# Mutating a helical minibinder against thioredoxin

The starting design is an 83-residue minibinder that sets its second and third helices against a surface of thioredoxin made mostly of loops.

Target sequence: MITELNDANFEQEVIKSDIPVLVDFWAEWCGPCRMLGPIIDKLSDEAEYQGKFKFGKLNVDQNPGMATKYQVMSIPLVLFFKNGEKVDQSLGAVPENAIKEKIAAII

Starting binder sequence: DERREIYLRILEEFRKAVDIMRALEDLAKRNGKISRNTLYELDILLENMEDFIEHVEDSEDDERRFYSIFSRFIRRFIQVLSQ

Here is the predicted structure of the unmutated complex.
Amino acid sequence: MITELNDANFEQEVIKSDIPVLVDFWAEWCGPCRMLGPIIDKLSDEAEYQGKFKFGKLNVDQNPGMATKYQVMSIPLVLFFKNGEKVDQSLGAVPENAIKEKIAAII
Amino acid sequence: DERREIYLRILEEFRKAVDIMRALEDLAKRNGKISRNTLYELDILLENMEDFIEHVEDSEDDERRFYSIFSRFIRRFIQVLSQ
């Protein structure tokens, strides 16, 4: 399940999360984002991550505050958070296994 | 109207700027002085800029939003190329 993130809920849903969080930064105009989005959707529903890892998406056009805070210039950009801190990132439309490997390293 | 025509002319100049940035990227690739990760980021950034220009041409997006976003793209391109 995808958590829809915005400037108002980012602190509660990502920074104060008691489990690690992936944040997918995207925009409608971004062609490659249409390739990565379904991969993140699929992973968010997999049983192995339930209760262990959270999947969020943040639209950078609608939420300039968080996009500015994390200096998001190139998308799709995936940021990985653990204990309220950014611990990794993945830039671009990467294969599913690349995302899964990064999740495994954080859990 | 006349504002739309001027805006489209400005967009054309930005498209030319993106073409120049691609030529600079090609030169950097031939030089071999830029890491694969840096080239990867530059490719994505240029694709984002091209996608964004196409988006604003096909829509009636706010001109102020365009200038703000595009200036940030250019600044990031310079930062990445200078690494």

Nothing here rests on a binding experiment: every structure and every effect is predicted. Residues belong to the binder unless marked as the target's.

Along helix 2, Tyr40, Glu41 and Ile44 gather around target Leu91, with Tyr40 hydrogen-bonding to its backbone. Glu47 rests on target Pro32, while Asn48, Asp51, Phe52 and His55 surround target Trp29. Asn48 also hydrogen-bonds to the backbone of target Ile75, and Asp51 to that of target Gly31. From helix 3, Arg65 forms a salt bridge with target Asp61, and Arg76 lies against target Met73.

Each trial mutates the current lead, meaning the best design so far, and is compared with it.

## Trial 1

What happens when H55Y puts a larger aromatic ring on helix 2?

Result: Predicted binding is essentially unchanged, and the starting design remains the current lead. Tyr55 lies against target Trp29 as histidine does, while Asn48 loses its packing against target Ile75. Either ring seems an adequate partner for the tryptophan.

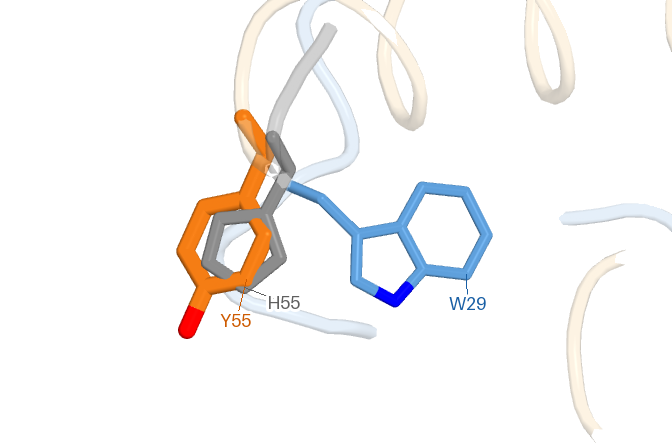
H55Y beside target Trp29, with the old side chain in gray, the new one in orange and the target in blue. Each close-up shows one of several predicted models, with close polar atoms joined by dashes; only those that persist from model to model count as bonds in the text.

## Trial 2

How does the design respond to I44Q+I69F+R72E+R76F?

Result: Predicted binding is greatly reduced, and the mutations are dropped. In the current lead, Ile44 covers target Leu91 and Arg76 covers target Met73, while Ile69 and Arg72 only graze the target. The variant cannot be placed reliably, so its contacts are unknown. A polar glutamine beside leucine is one plausible cost, but no mutation is isolated.

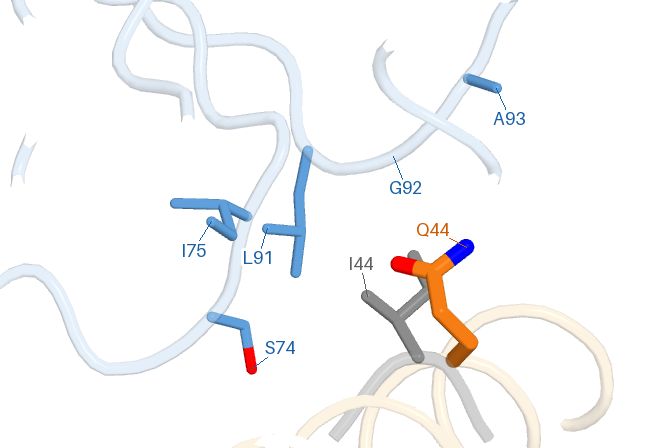
I44Q near target Ser74, Ile75, Leu91 and Gly92.

## Trial 3

What does the charge reversal D58K do on helix 2?

Result: It is predicted to be neutral and is not kept. Neither aspartate nor lysine makes lasting contact with the target, which probably explains why the charge matters little.

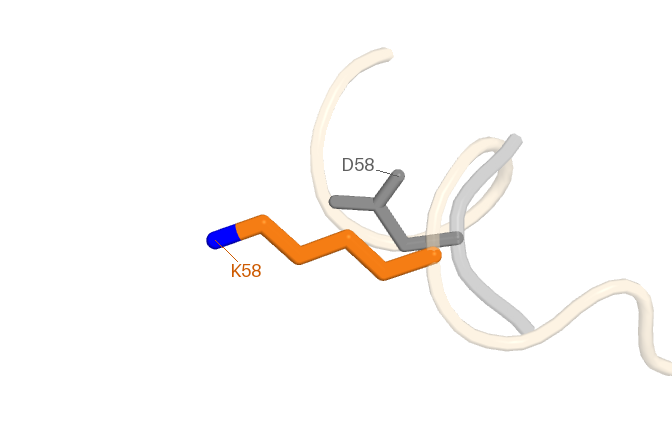
D58K, with no target residue near enough to be drawn.

## Trial 4

What follows when N48M exchanges an amide for a hydrophobic side chain?

Result: The modelled interface deteriorates sharply, so Asn48 stays. Asparagine fits against target Trp29 and Ile75 and hydrogen-bonds to the latter's backbone, whereas the variant has no dependable placement. Methionine's side chain cannot replace that bond, and covering a backbone polar group without giving it a partner is likely to be costly.

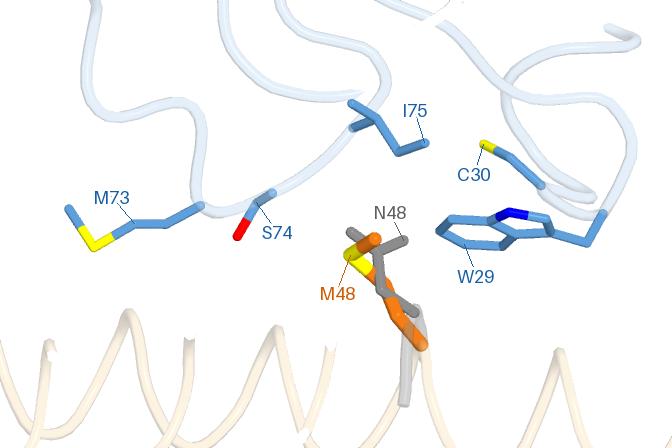
N48M among target Trp29, Met73, Ser74 and Ile75.

## Trial 5

How does I44M+N48D+H55Y compare with the current lead?

Result: It is inferior by the score and is set aside. Its position on the target is uncertain. Since H55Y alone is neutral, suspicion falls on Met44, which alters the shape facing target Leu91, and on Asp48. Aspartate resembles asparagine in size but lacks its donor group, which the backbone of target Ile75 may need.

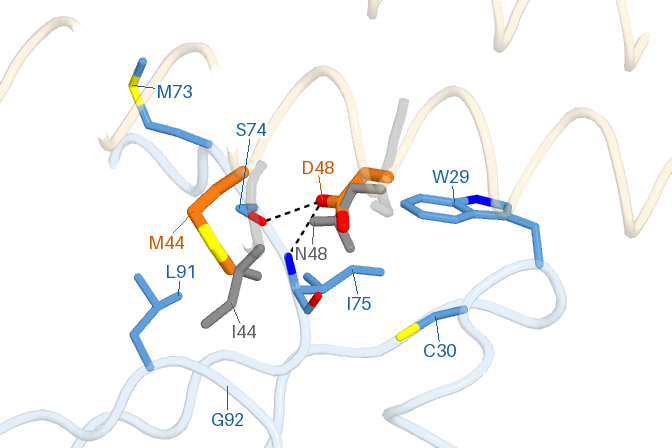
N48D and I44M with target Trp29, Ile75 and Leu91.

## Trial 6

What is the effect of enlarging four side chains with Y40W+L45F+F52W+F73Y?

Result: The set is predicted to be strongly deleterious and is discarded. Before mutation, Tyr40 meets target Leu91 and Phe52 meets target Trp29, while Leu45 and Phe73 just brush the region around target Met73. No trustworthy arrangement emerges afterward. The combined bulk may keep the helices from seating, though no single residue can be blamed.

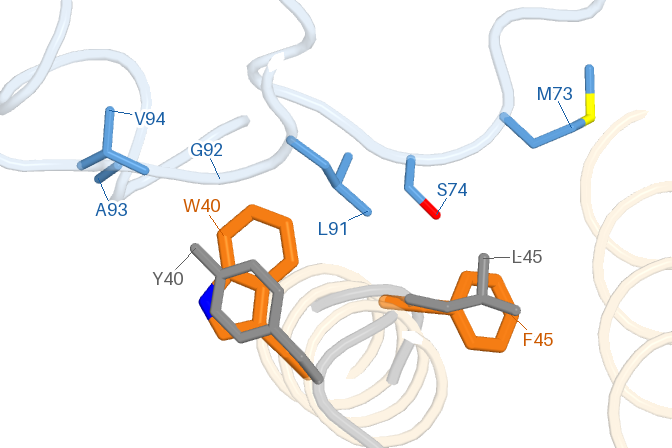
Y40W and L45F, overlaid on the earlier design's pose, near target Met73, Ser74, Leu91 and Val94.

## Trial 7

What comes of A23K+H55Y+R76Y, with one mutation in each helix?

Result: Predicted binding is improved, and this variant becomes the current lead. Position 23 has no stable target contact before or after, Tyr55 stays on target Trp29, and Tyr76 takes arginine's place on target Met73. Aromatic rings pair well with methionine, making Tyr76 a plausible contributor, but this trial does not separate the mutations.

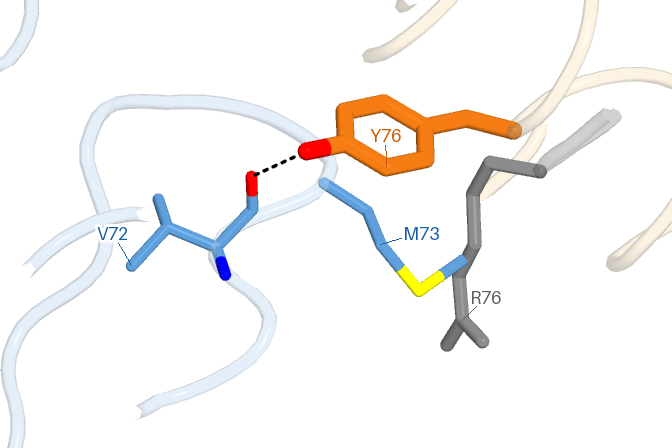
R76Y beside target Val72 and Met73.

## Trial 8

How does Y76E, which turns that tyrosine into an acid, affect the design?

Result: Predicted binding is reduced, and Tyr76 is retained. Glutamate still reaches target Met73, so the difference seems to lie in the quality of the contact. A carboxylate offers methionine less nonpolar surface than a ring and is costly to remove from water.

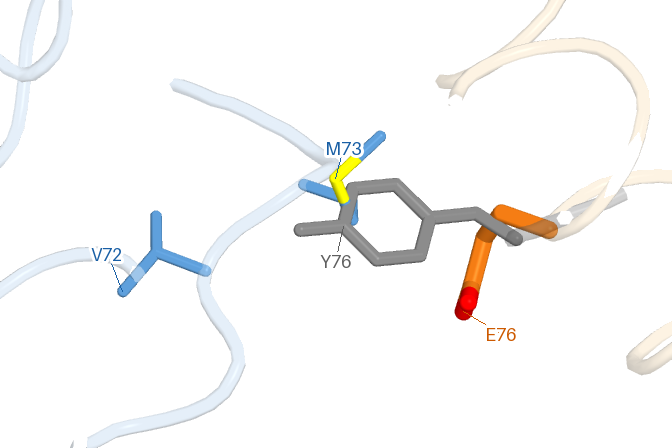
Y76E next to target Val72 and Met73.

## Trial 9

Where does E41Q+Y76R+Q79I stand against the current lead?

Result: It is about level by the score and is not adopted. Arg76 lies on target Met73 and hydrogen-bonds to its backbone, and Ile79 joins it there. Leu45 and Asn48 gain contact with target Ser74, but Gln41 only skims target Leu91, which Glu41 meets more fully. Gains and losses may cancel.

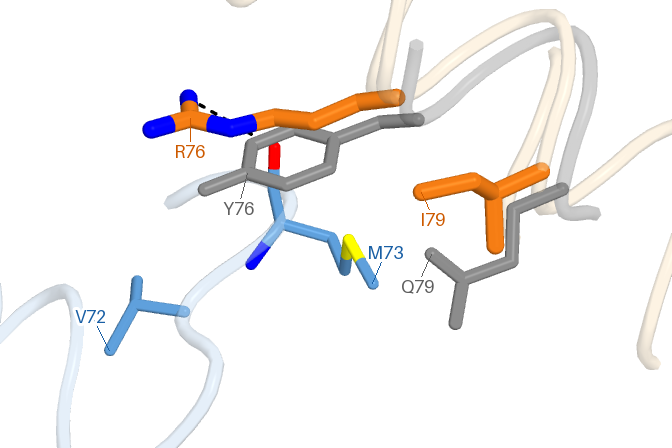
Y76R and Q79I with target Val72 and Met73.

## Trial 10

What does I44V+D51N+R65L+Q79H do to the interface?

Result: The modelled interface deteriorates severely, and none of the mutations is kept. The variant finds no clear seat, so any reason is inferred from the old contacts. Valine shortens the side chain touching target Ser74 and Leu91, and Asn51 removes the charge from a group bonded to the backbone of target Gly31. Arg65 by now only grazes target Asp61, and Gln79 has no steady partner.

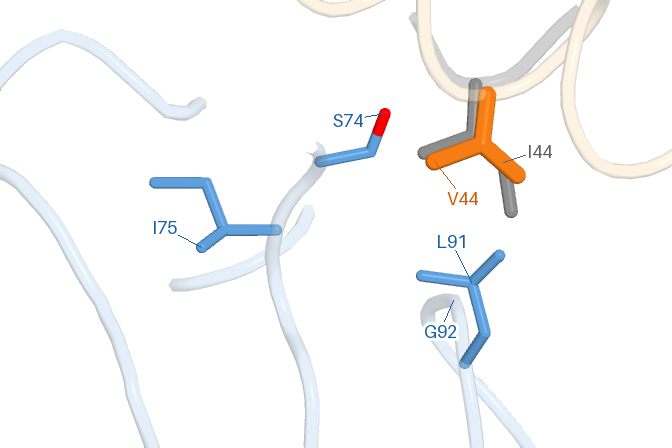
I44V facing target Ser74, Ile75, Leu91 and Gly92.

## Trial 11

How does the binder fare with L45F+D51F+Q79R?

Result: It is inferior by the score, and the current lead stands. Phe51 rests on target Gly31 and Pro32, giving up aspartate's backbone hydrogen bond and its contact with target Trp29. Glu47 also leaves target Pro32, while Phe45 and Arg79 make only glancing contact. Asn48 gains target Ser74, and Ile69 gains target Trp29 and Asp61, but extra packing apparently cannot make up for what is lost around position 51.

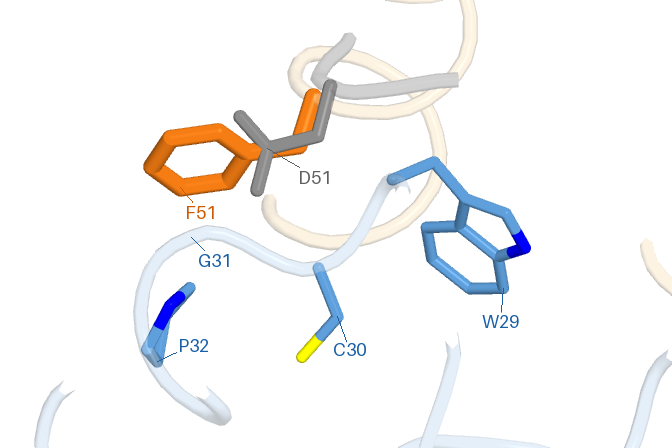
D51F beside target Trp29, Cys30, Gly31 and Pro32.

## Trial 12

What happens when Y40M+E47I+D51V makes helix 2 less polar?

Result: Predicted binding is greatly reduced, and the set is dropped. The variant's placement is unreliable. Met40 and Val51 lack the groups that hydrogen-bond to the backbones of target Leu91 and Gly31, and Ile47 changes the residue facing target Pro32. Losing Asp51 is a suspect shared with trials 10 and 11, though always alongside other mutations.

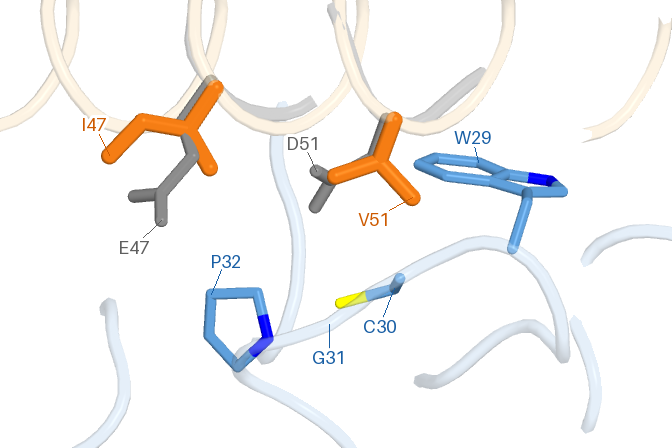
D51V and E47I, overlaid on the earlier design's pose, near target Trp29, Gly31 and Pro32.

## Trial 13

How does N48M behave now that the current lead carries A23K+H55Y+R76Y?

Result: It is again predicted to be strongly deleterious, and Asn48 remains. As in trial 4, no convincing complex forms in the model. The same outcome in two backgrounds supports the inference that asparagine's compact shape and its bond to the backbone of target Ile75 anchor the helix.

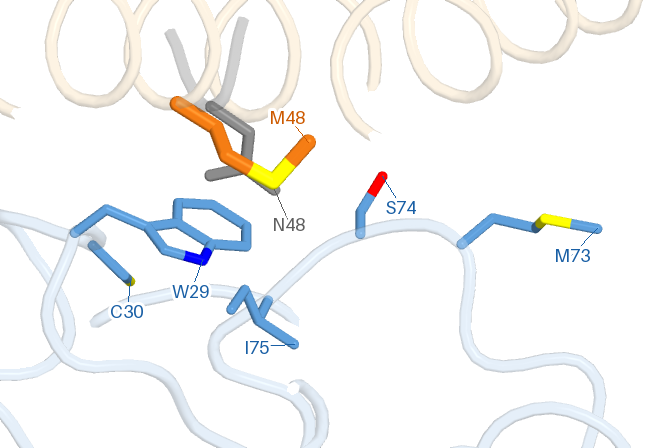
N48M with target Trp29, Cys30, Ser74 and Ile75.

## Trial 14

What is the effect of moving to smaller side chains with L39A+F52L+R65K+I69T?

Result: The modelled interface improves, and all four mutations enter the current lead. Where Arg65 hardly reaches target Asp61, Lys65 lies against it, forms a salt bridge and hydrogen-bonds to its backbone. Leu52 keeps phenylalanine's contact with target Trp29. Thr69 gives up a faint touch on target Asp61, and position 39 stays off the interface.

Elsewhere, Tyr55 gains target Glu28 and Phe73 gains target Met73. The lysine's charge pairing is an attractive explanation, but the credit belongs to the set.

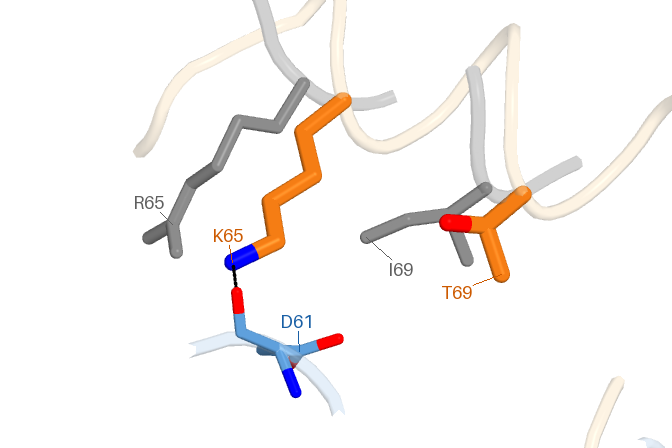
R65K and I69T near target Asp61.

## Trial 15

How does Y40N+I44L+E47V+F73L change the picture?

Result: Predicted binding is roughly unchanged, so the current lead stays. Asn40 loses tyrosine's packing and hydrogen bond at target Leu91, and Leu73 withdraws from target Trp29 and mostly from target Met73. Val47 still meets target Pro32. Leu44 keeps target Ser74 and Leu91 while adding target Pro32 and Ile75, and Leu45 gains target Ser74. This broader packing may offset the losses, or the lost contacts may be worth little.

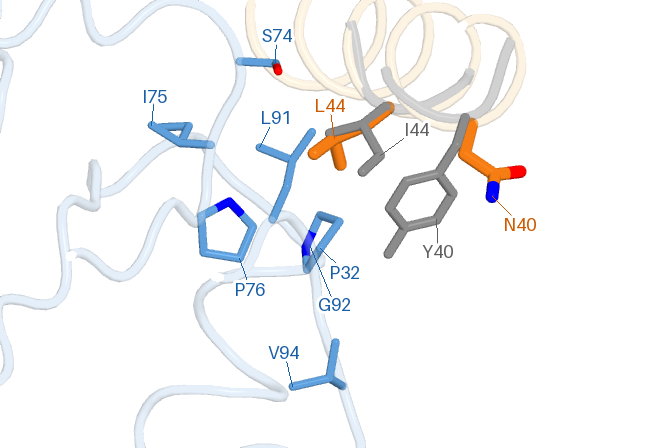
I44L and Y40N among target Pro32, Ser74, Ile75 and Leu91.

## Trial 16

What does F73L do on its own?

Result: It is predicted to be neutral and is not carried forward. Phe73 touches both target Trp29 and Met73, whereas leucine only brushes the methionine. The ring therefore seems to contribute less than its contacts would suggest.

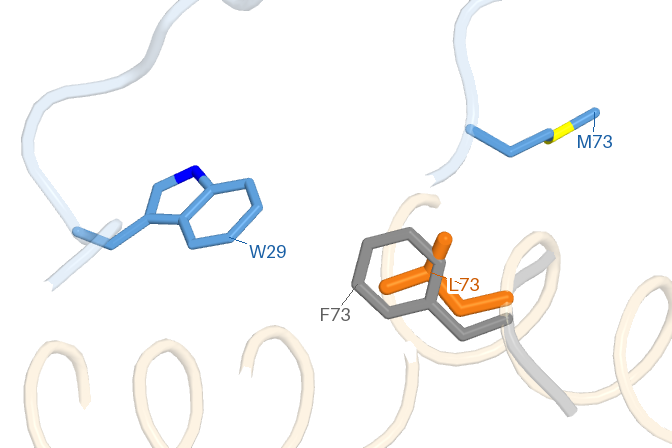
F73L with target Trp29 and Met73.

## Trial 17

What follows when E47G removes a side chain from helix 2?

Result: The variant is superior by the score and becomes the current lead. Glu47 leans on target Pro32, while glycine makes no lasting contact, so the contacts do not explain the gain. One possibility is that a carboxylate is unwelcome beside the nonpolar proline ring.

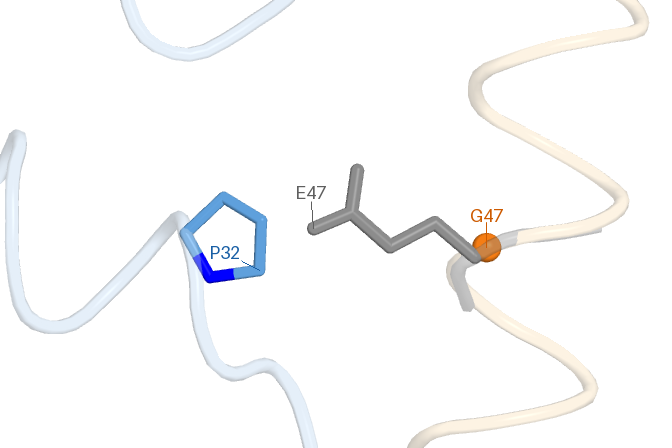
E47G opposite target Pro32.

## Trial 18

How does I44M act when made alone?

Result: Predicted binding is reduced, and Ile44 is kept. Methionine shifts onto target Gly92, leaving isoleucine's partners, target Ser74 and Leu91. Asn48 also loses its packing against target Ile75, and Phe73 against target Met73. The longer, flexible chain seems to fit this spot poorly and may unsettle the rest of the interface.

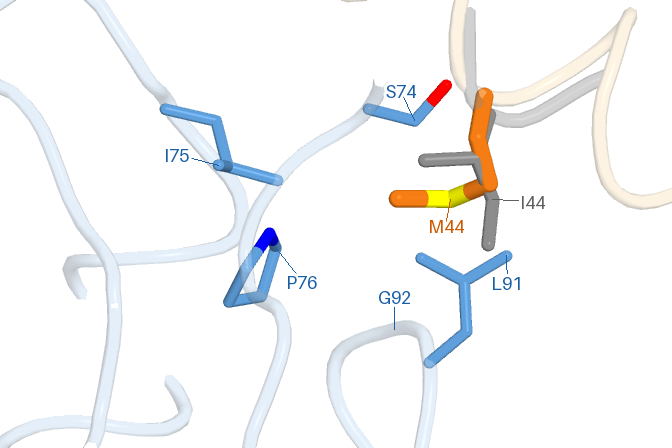
I44M near target Ser74, Ile75, Leu91 and Gly92.

## The final design

The best design is the one from trial 17, carrying A23K+L39A+E47G+F52L+H55Y+R65K+I69T+R76Y. Its predicted binding is greatly improved over the start, and its interface is modelled with confidence.

Final binder sequence: DERREIYLRILEEFRKAVDIMRKLEDLAKRNGKISRNTAYELDILLGNMEDLIEYVEDSEDDERKFYSTFSRFIRYFIQVLSQ

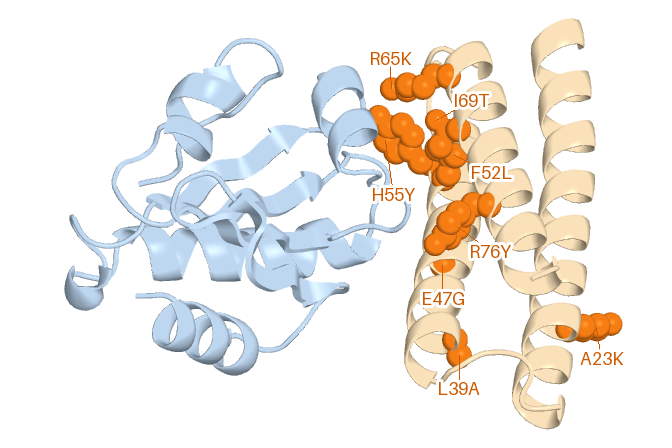
The whole final complex, with thioredoxin in pale blue, the binder in pale orange and side chains that differ from the start as orange spheres.

## What thioredoxin wants from a binder

The predictions favor compact polar side chains that hydrogen-bond to the target's loop backbone. Asn48, bonded to target Ile75, has the clearest support. Asp51, bonded to target Gly31, also appears important, although that evidence comes only from combined mutations.

Around this polar center, they favor well-fitted nonpolar surfaces. Position 44 suits isoleucine, or possibly leucine, against target Ser74 and Leu91. Leucine or phenylalanine at 52 and tyrosine or histidine at 55 cover target Trp29, and tyrosine serves better than glutamate at 76, against target Met73. Lys65 supplies a positive partner for target Asp61, while glycine is preferred to glutamate at 47, near target Pro32. Tyr40, Glu41 and Phe73 complete the interface but appear more replaceable, with direct evidence only for Phe73.

The predictions argue against methionine at 48 or 44 and, less certainly, against replacing Asp51 or enlarging several interface residues at once. Added contacts alone are a poor guide: what seems to count is whether each side chain suits the shape and polarity of the surface it faces.